Client: The target is a bacterial DUF1653 domain-containing protein.

Target sequence: MAYMHKNSKGESYYLHGRMVTLRGGLKLKIFYFARKPKGKDEIEAIPDGYKVVENKRTGLPMLKKAK

Starting antibody Fv, numbered sequentially along each chain: VH: QVQLVQSGAEVKKPGSSVKVSCKASGGSLEIYAIGWVRQAPGQGLEWVGSVLQLIDLINYARKFQGRVTITADKSSNIAYMELTSLRFEDTAVYYCARGMEFTEDSSDYYGPGGMAVWGQGTTVTVSS VL: QSALTQPPSASGSPGQSVTISCTGTYNDVELLDYVSWYQQHAGKVPKLMIFEVSKRPSGVPDRFSGSKSGNTASLTVSGLQAEDEADYYCSSSPDPGSPQVFGGGTKLTVL

Computed backbone of the complex, before any changes:
Amino acid sequence: MAYMHKNSKGESYYLHGRMVTLRGGLKLKIFYFARKPKGKDEIEAIPDGYKVVENKRTGLPMLKKAK
Amino acid sequence: QVQLVQSGAEVKKPGSSVKVSCKASGGSLEIYAIGWVRQAPGQGLEWVGSVLQLIDLINYARKFQGRVTITADKSSNIAYMELTSLRFEDTAVYYCARGMEFTEDSSDYYGPGGMAVWGQGTTVTVSS
Amino acid sequence: QSALTQPPSASGSPGQSVTISCTGTYNDVELLDYVSWYQQHAGKVPKLMIFEVSKRPSGVPDRFSGSKSGNTASLTVSGLQAEDEADYYCSSSPDPGSPQVFGGGTKLTVL
């Protein structure tokens, strides 16, 4: 069950993660919120060291590393 | 290295439609924002619309709402912009552009960033 | 009537510094937290010079710098060179896929 974040506009977003390969062959895990659970890449909890921040203008949530 | 290659120049009559393609090589389109920007002769840059397939997000500039459709096909790695009901003032070079590359220190995976990779442009000329 | 206003032109002599402004048209300074700057030589495609106000992509010389203060973002070109003669655009997009705003552009002339 994907972690759900309800933004300031009352919209529900579901956390996902995916391994991607960058230029030079480096592998990196990216995180994203989608309006519906996609059935794959779903993540059940916020990863350690991350926090949810919300774009103030659009309400779009994203993960940022906690400093 | 990512490259964006656009379809060739088009000459169209008023009232018709054009569909410009933008094929990416060296990286997937799905996980990056693809923006469409046009430039009329002697004029500045004007945003037409953008898509980020990863989160099913599509936005159009208000002046094009109802006339533009932006799509992307992840299986072929091609994005498209279709503009209908063409007018003389739609004569412009149409660019596709892709957002910034992810980094190891990616605290903003789809946050604010610039359009780092640009297609070569597609000239669309609307004339009778 | 862009939400971002730029002067239509700017000029400087070789070796000088030139600053190009990009001012928001309403009281929302967060728009300027996402400013990018593009250079466009005549007949060429735009090139990203600055993103997120002050960050430079790899390969952009450090004589190009960005900043903001209040409701104005600025691009500063130091050590001005003839090849810096181009059109410069500021732009903002709060996130990928969100509406993007371009300034009207500034023609930089090197005297």

Consultant: All structures and outcomes here are computed predictions, not measurements.

Client: I claim that VH Tyr109→Lys makes a better binder than the starting design. Do you agree?

Consultant: I disagree; predicted binding is about equal. Tyrosine rests against target Phe31, whereas lysine only grazes Phe31, Met62 and Leu63. VH Ile55 gains contact with target Phe33, perhaps compensating. The starting design remains the parent.

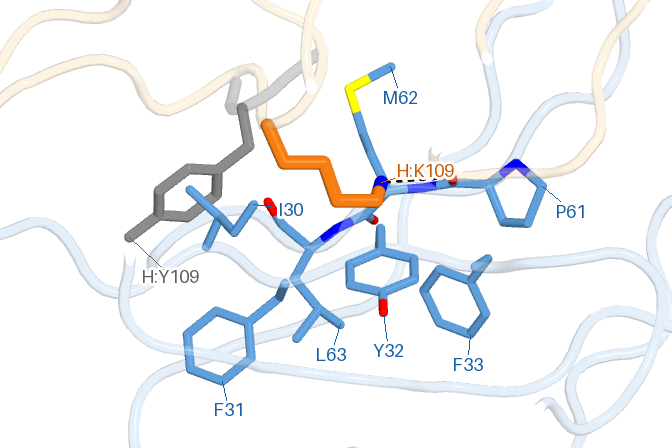
VH Tyr109→Lys near target Phe31, Met62 and Leu63, with the old side chain gray, the new one orange and target residues blue. In every panel, a dashed line is a polar contact in that particular model; a bond that most other predictions lack is treated as absent in the text.

Client: Does VL Gly97→Lys raise, lower or preserve binding?

Consultant: It raises predicted binding, and this candidate becomes the parent. Glycine makes no lasting contact from this CDR-L3 position. Lysine forms a salt bridge with target Glu11, hydrogen-bonds to Tyr13 and the Thr58 backbone, and lies against Thr58 and Leu60. Its long hydrocarbon stem and charged tip both seem useful, although VL Glu30 loses its salt bridge to target Lys56.

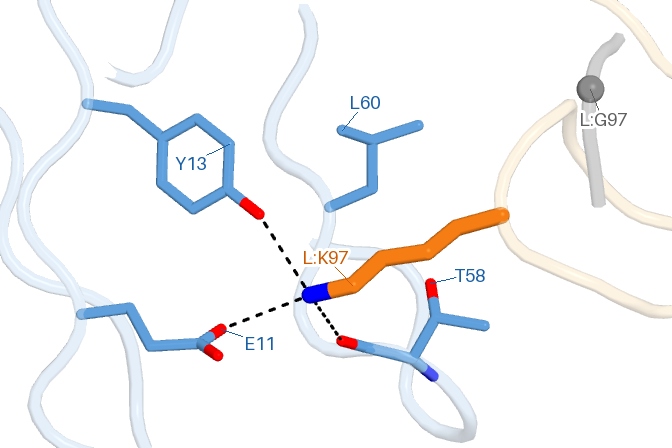
VL Gly97→Lys near target Glu11, Tyr13, Thr58 and Leu60, with the old binder overlaid on the new pose.

Client: Could you say whether VH Leu54→Tyr with VH Glu104→Leu is favourable?

Consultant: It is predicted to be strongly unfavourable. In the parent, Leu54 in CDR-H2 touches target Tyr32 and hydrogen-bonds through its backbone to Lys38, while VH Glu104 meets target Leu26. The candidate cannot be placed reliably, so contacts cannot explain the loss.

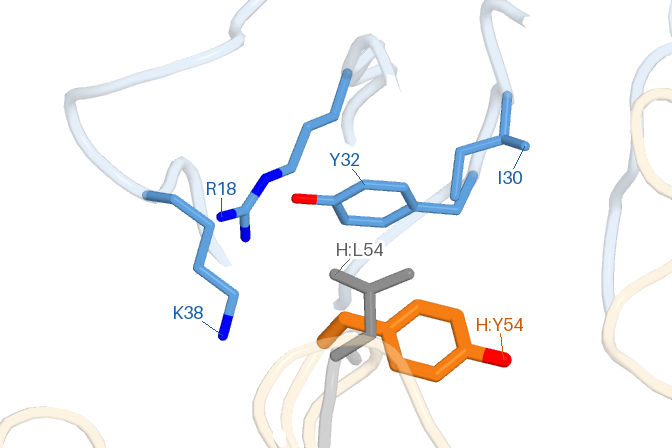
VH Leu54→Tyr with target Arg18, Ile30, Tyr32 and Lys38.

Client: Suppose I say VH Tyr109→Trp with VL Asp28→Tyr beats the parent. Agree or disagree?

Consultant: Disagree; modelled binding is worse. Tryptophan keeps the contact that tyrosine now has with target Tyr32 and adds Ile30. However, VL Tyr28 gives up aspartate's salt bridge to target Arg57 and finds no stable partner. That may be the cost, even though VL Glu30 pairs with the arginine instead.

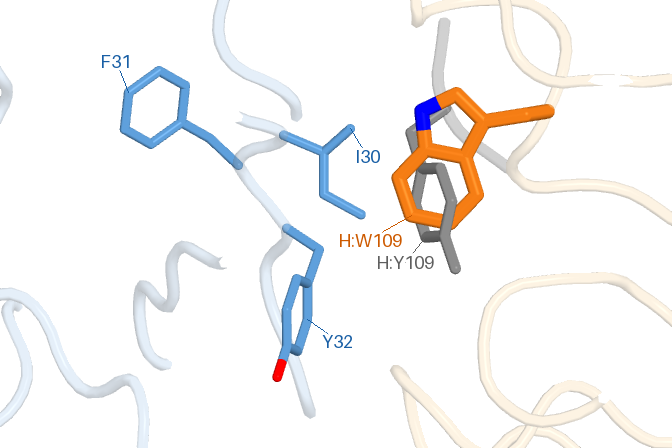
VH Tyr109→Trp near target Ile30, Phe31 and Tyr32, with the old binder overlaid on the new pose.

Client: Which way does binding go with VL Pro96→Arg and VL Lys97→Tyr?

Consultant: Down, in the prediction. Arginine loses proline's contact with target Leu60. Tyrosine still reaches Leu60 but lacks lysine's bonds to target Glu11, Tyr13 and Thr58. Neighbouring VL Asp95 also loses contacts, suggesting that this stretch of CDR-L3 works as a unit.

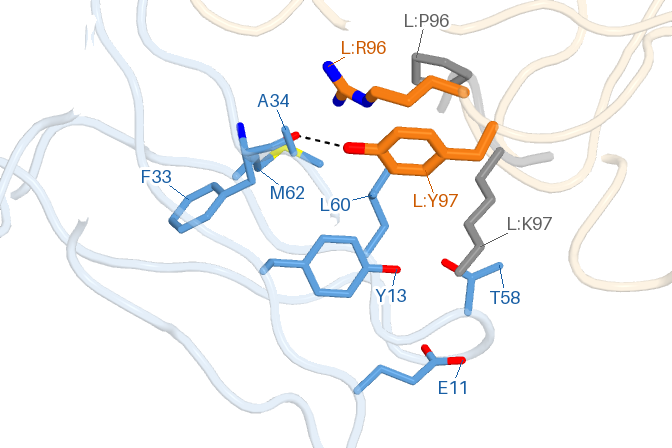
VL Pro96→Arg and Lys97→Tyr with target Glu11, Tyr13, Thr58 and Leu60.

Client: Is VH Leu54→Phe with VH Tyr109→Trp a favourable change?

Consultant: No, predicted binding is far worse. Both original residues lean on target Tyr32, and the candidate has no dependable binding orientation. Both candidates with an aromatic at VH 54 share this result, hinting that a ring fits poorly there, though neither isolates that substitution.

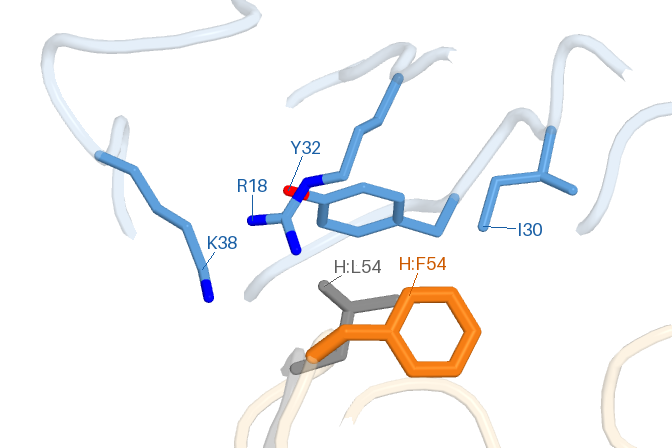
VH Leu54→Phe with target Arg18, Ile30, Tyr32 and Lys38.

Client: My claim is that VH Glu30→Gly with VL Lys97→Arg improves on the parent. Do you agree?

Consultant: I disagree; it is expected to bind worse. Glycine removes the CDR-H1 salt bridge to target Arg18. Arginine touches target Leu60 and hydrogen-bonds to the Pro61 backbone but, despite its positive charge, does not reproduce lysine's bonds to target Glu11, Tyr13 and Thr58. Either substitution could be responsible.

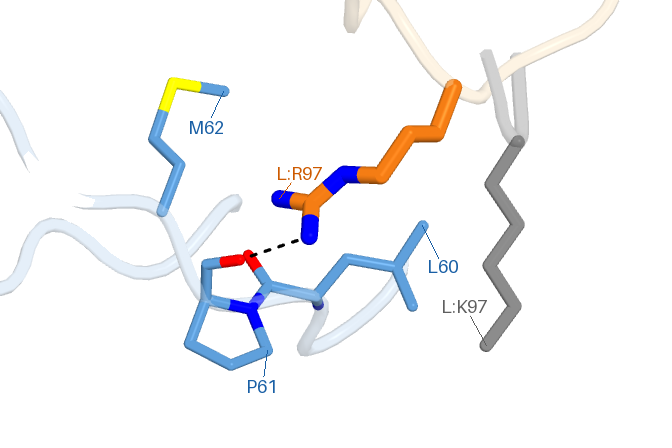
VL Lys97→Arg near target Leu60, Pro61 and Met62, with the old binder overlaid on the new pose.

Client: Do VH Ser28→Thr and VH Asp108→Thr raise, lower or preserve binding?

Consultant: They raise computed binding, and both carry forward. VH 28 has no persistent contact either way. In CDR-H3, Asp108 touches target Met62, whereas Thr108 nestles against target Phe31, Tyr50 and Leu63 and hydrogen-bonds to the Leu63 backbone. VH Ser107 also gains a backbone-to-backbone hydrogen bond with target Phe31. Threonine plausibly suits this nonpolar patch better than a charged carboxylate, though its effect is not isolated.

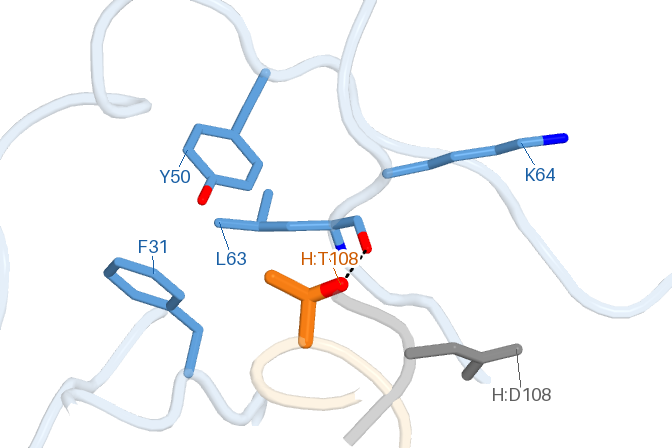
VH Asp108→Thr near target Phe31, Tyr50 and Leu63, with the old binder overlaid on the new pose.

Client: Is VL Lys97→Gly favourable in this parent?

Consultant: No, it is predicted to be unfavourable. Glycine merely brushes target Thr58, giving up the salt bridge, the hydrogen bonds and the packing against Leu60. This single reversal supports a contribution from the lysine side chain itself.

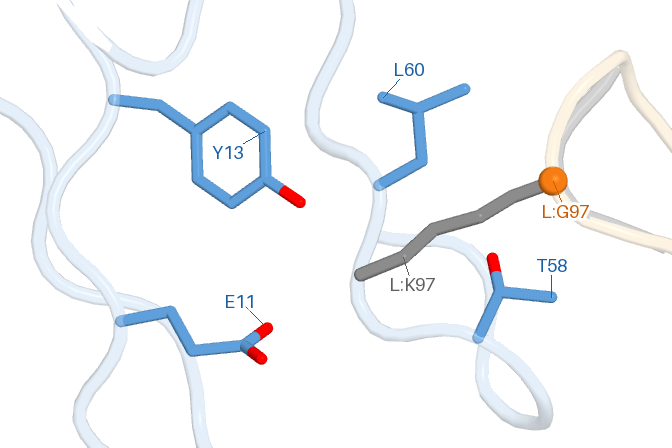
VL Lys97→Gly with target Glu11, Tyr13, Thr58 and Leu60.

Client: I propose that VH Tyr110→Pro with VL Lys97→Phe binds better. Agree or disagree?

Consultant: Disagree; predicted binding is worse. Proline touches target Leu60 and Met62 but loses tyrosine's contact with Tyr32 and hydrogen bond to the Pro61 backbone. Phenylalanine retains only packing against target Thr58. Both substitutions remove polar groups, and new contacts elsewhere in CDR-H3 apparently do not compensate.

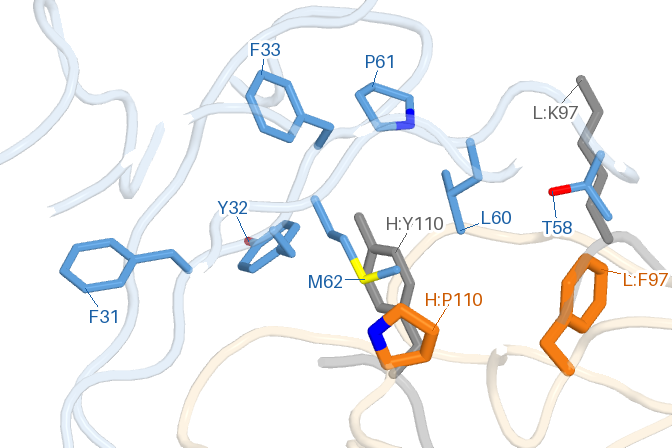
VH Tyr110→Pro and VL Lys97→Phe with target Tyr32, Thr58, Leu60, Pro61 and Met62.

Client: What happens to binding with VH Asp56→Met and VH Thr103→Val?

Consultant: It drops sharply in the prediction. Uncharged methionine cannot keep aspartate's salt bridge to target Lys38, while VH 103 only skims target Leu28 before and after. VH Ser107 and Thr108 lose contacts too, so the damage may extend beyond the missing charge pair.

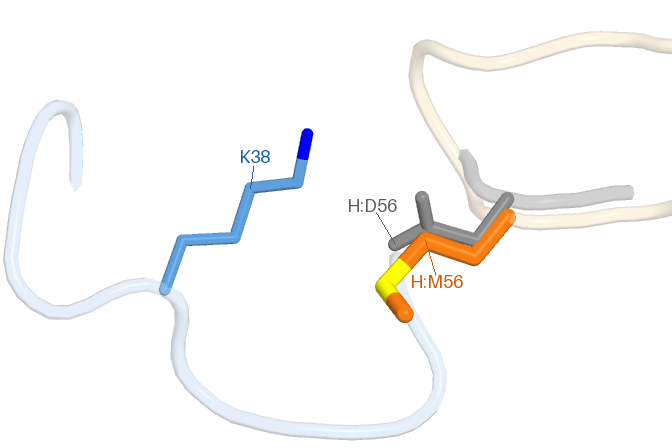
VH Asp56→Met with target Lys38.

Client: Could you say whether VH Ile31→Trp with VH Leu54→Ile is favourable?

Consultant: It is unfavourable as modelled. Tryptophan keeps the contacts with target Val20 and Ile30, and the new isoleucine keeps those with Tyr32 and Lys38. VH Thr108 loses its contact with target Phe31, but otherwise the contacts offer little explanation.

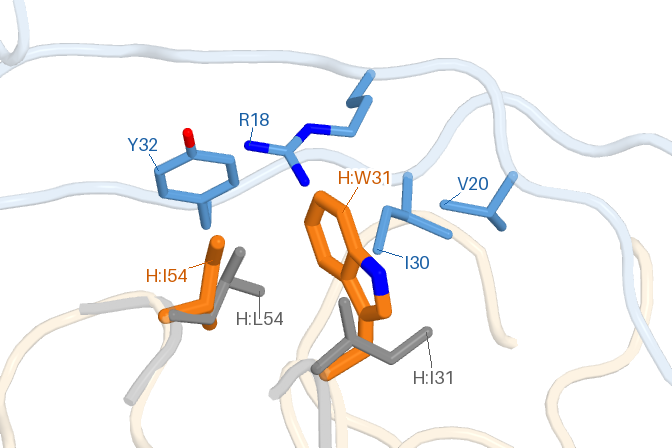
VH Ile31→Trp and Leu54→Ile with target Val20, Ile30 and Tyr32.

Client: Would you agree that VH Tyr32→Trp with VL Glu30→Ala makes a better binder?

Consultant: No, it is expected to bind worse. The tyrosine lightly touches target Leu22, and the glutamate grazes Lys56 and Arg57; neither replacement holds a contact. VH Ser107 loses its hold on target Leu28 and Phe31, and VH Thr108 on target Tyr50, suggesting an indirect cost through CDR-H3.

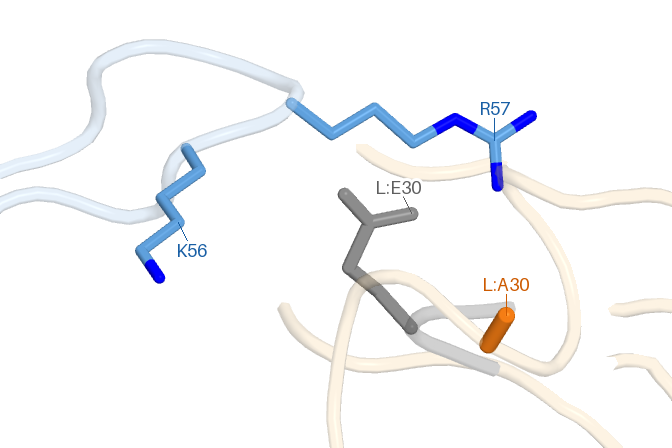
VL Glu30→Ala with target Lys56 and Arg57.

Client: Does VL Lys97→Val raise, lower or preserve binding?

Consultant: It greatly lowers predicted binding. Valine loses all of lysine's polar bonds and scarcely reaches target Leu60, while VL Asp95 loses its contact with target Asn55 and hydrogen bond to Thr58. The drop exceeds glycine's, so branching close to the backbone may also disturb the loop.

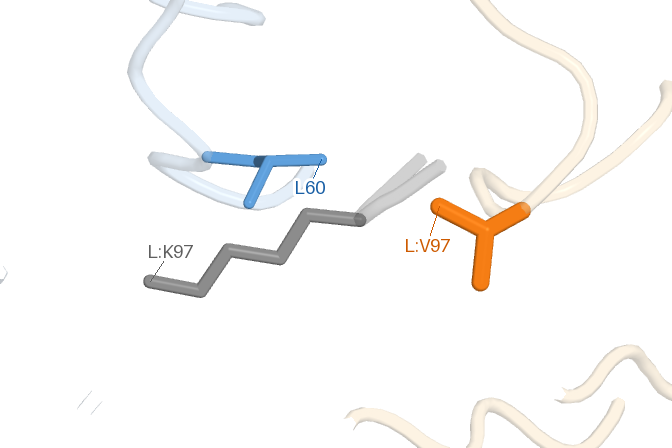
VL Lys97→Val near target Leu60, with the old binder overlaid on the new pose.

Client: Is VH Ile34→Val with VH Pro112→Arg a favourable change?

Consultant: Yes, it is predicted to be favourable, and this candidate becomes the parent. Neither position, in CDR-H1 and CDR-H3 respectively, has a lasting target contact before or after, so contacts do not explain the gain. An effect on loop shape is possible.

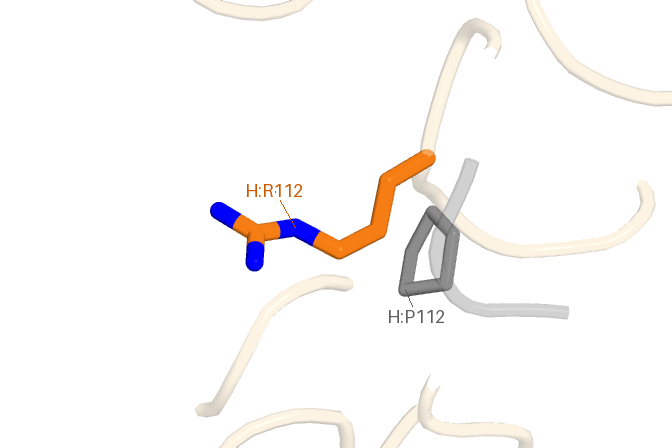
VH Pro112→Arg, with no target residue near enough to draw.

Client: I claim that VH Glu104→Val improves on the parent. Do you agree?

Consultant: I disagree; computed binding is worse. Glutamate grazes target Leu28 and Lys65, while valine grazes Leu26 and Leu28. VH Ser107 loses contact with target Ile30. That, or lost attraction to target Lys65, might matter, but such faint contacts leave the cause uncertain.

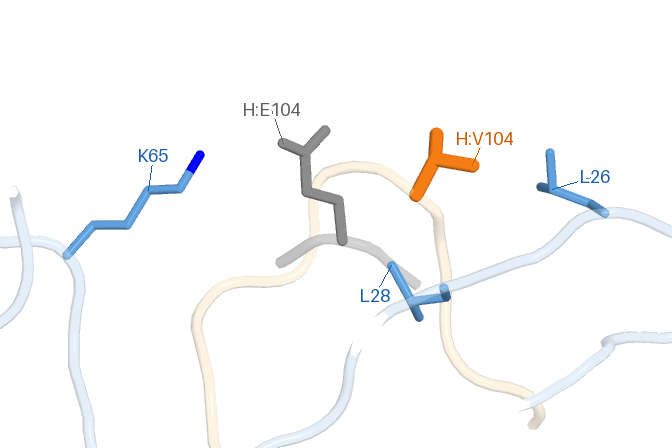
VH Glu104→Val with target Leu26, Leu28 and Lys65.

Client: Which design is best overall?

Consultant: The one carrying VL Gly97→Lys with VH Ser28→Thr, Ile34→Val, Asp108→Thr and Pro112→Arg. It is predicted to bind far better than the start, with moderate confidence in the modelled interface.

Its sequence: VH: QVQLVQSGAEVKKPGSSVKVSCKASGGTLEIYAVGWVRQAPGQGLEWVGSVLQLIDLINYARKFQGRVTITADKSSNIAYMELTSLRFEDTAVYYCARGMEFTEDSSTYYGRGGMAVWGQGTTVTVSS VL: QSALTQPPSASGSPGQSVTISCTGTYNDVELLDYVSWYQQHAGKVPKLMIFEVSKRPSGVPDRFSGSKSGNTASLTVSGLQAEDEADYYCSSSPDPKSPQVFGGGTKLTVL

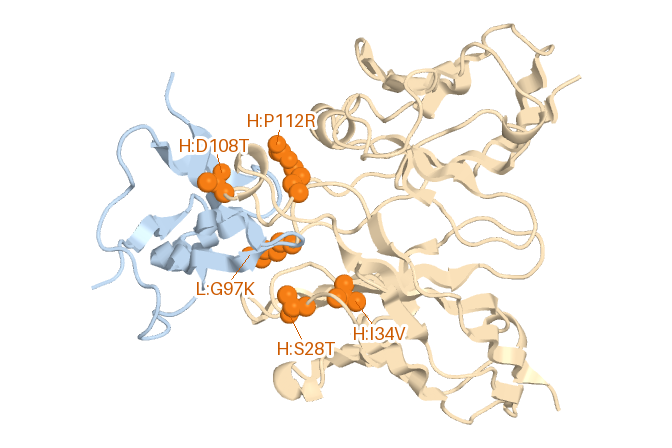
The whole final complex, with the target pale blue, the binder pale orange and side chains that differ from the start as orange spheres.

Client: What does this target want from a binder?

Consultant: The predictions most clearly favour lysine at VL 97, reaching target Glu11, Tyr13 and Thr58, with VL Asp95 and Pro96 alongside on target Leu60. In CDR-H3, they favour small, uncharged polar residues at VH 107 and 108 that hydrogen-bond to the target backbone, and VH Tyr110 against target Tyr32 and Leu60. VH 109 tolerates lysine, at least in the starting design.

Nonpolar VH Ile31, Leu54, Ile55 and Phe102 cover target Val20, Ile30 and Tyr32. Acidic side chains at VH 30, VH 56 and VL 28 pair with target Arg18, Lys38 and Arg57, respectively.

The predictions argue against replacing VL Lys97 or putting valine at VH 104. They also disfavour removing those acidic partners or placing an aromatic at VH 54, although that advice rests on paired substitutions.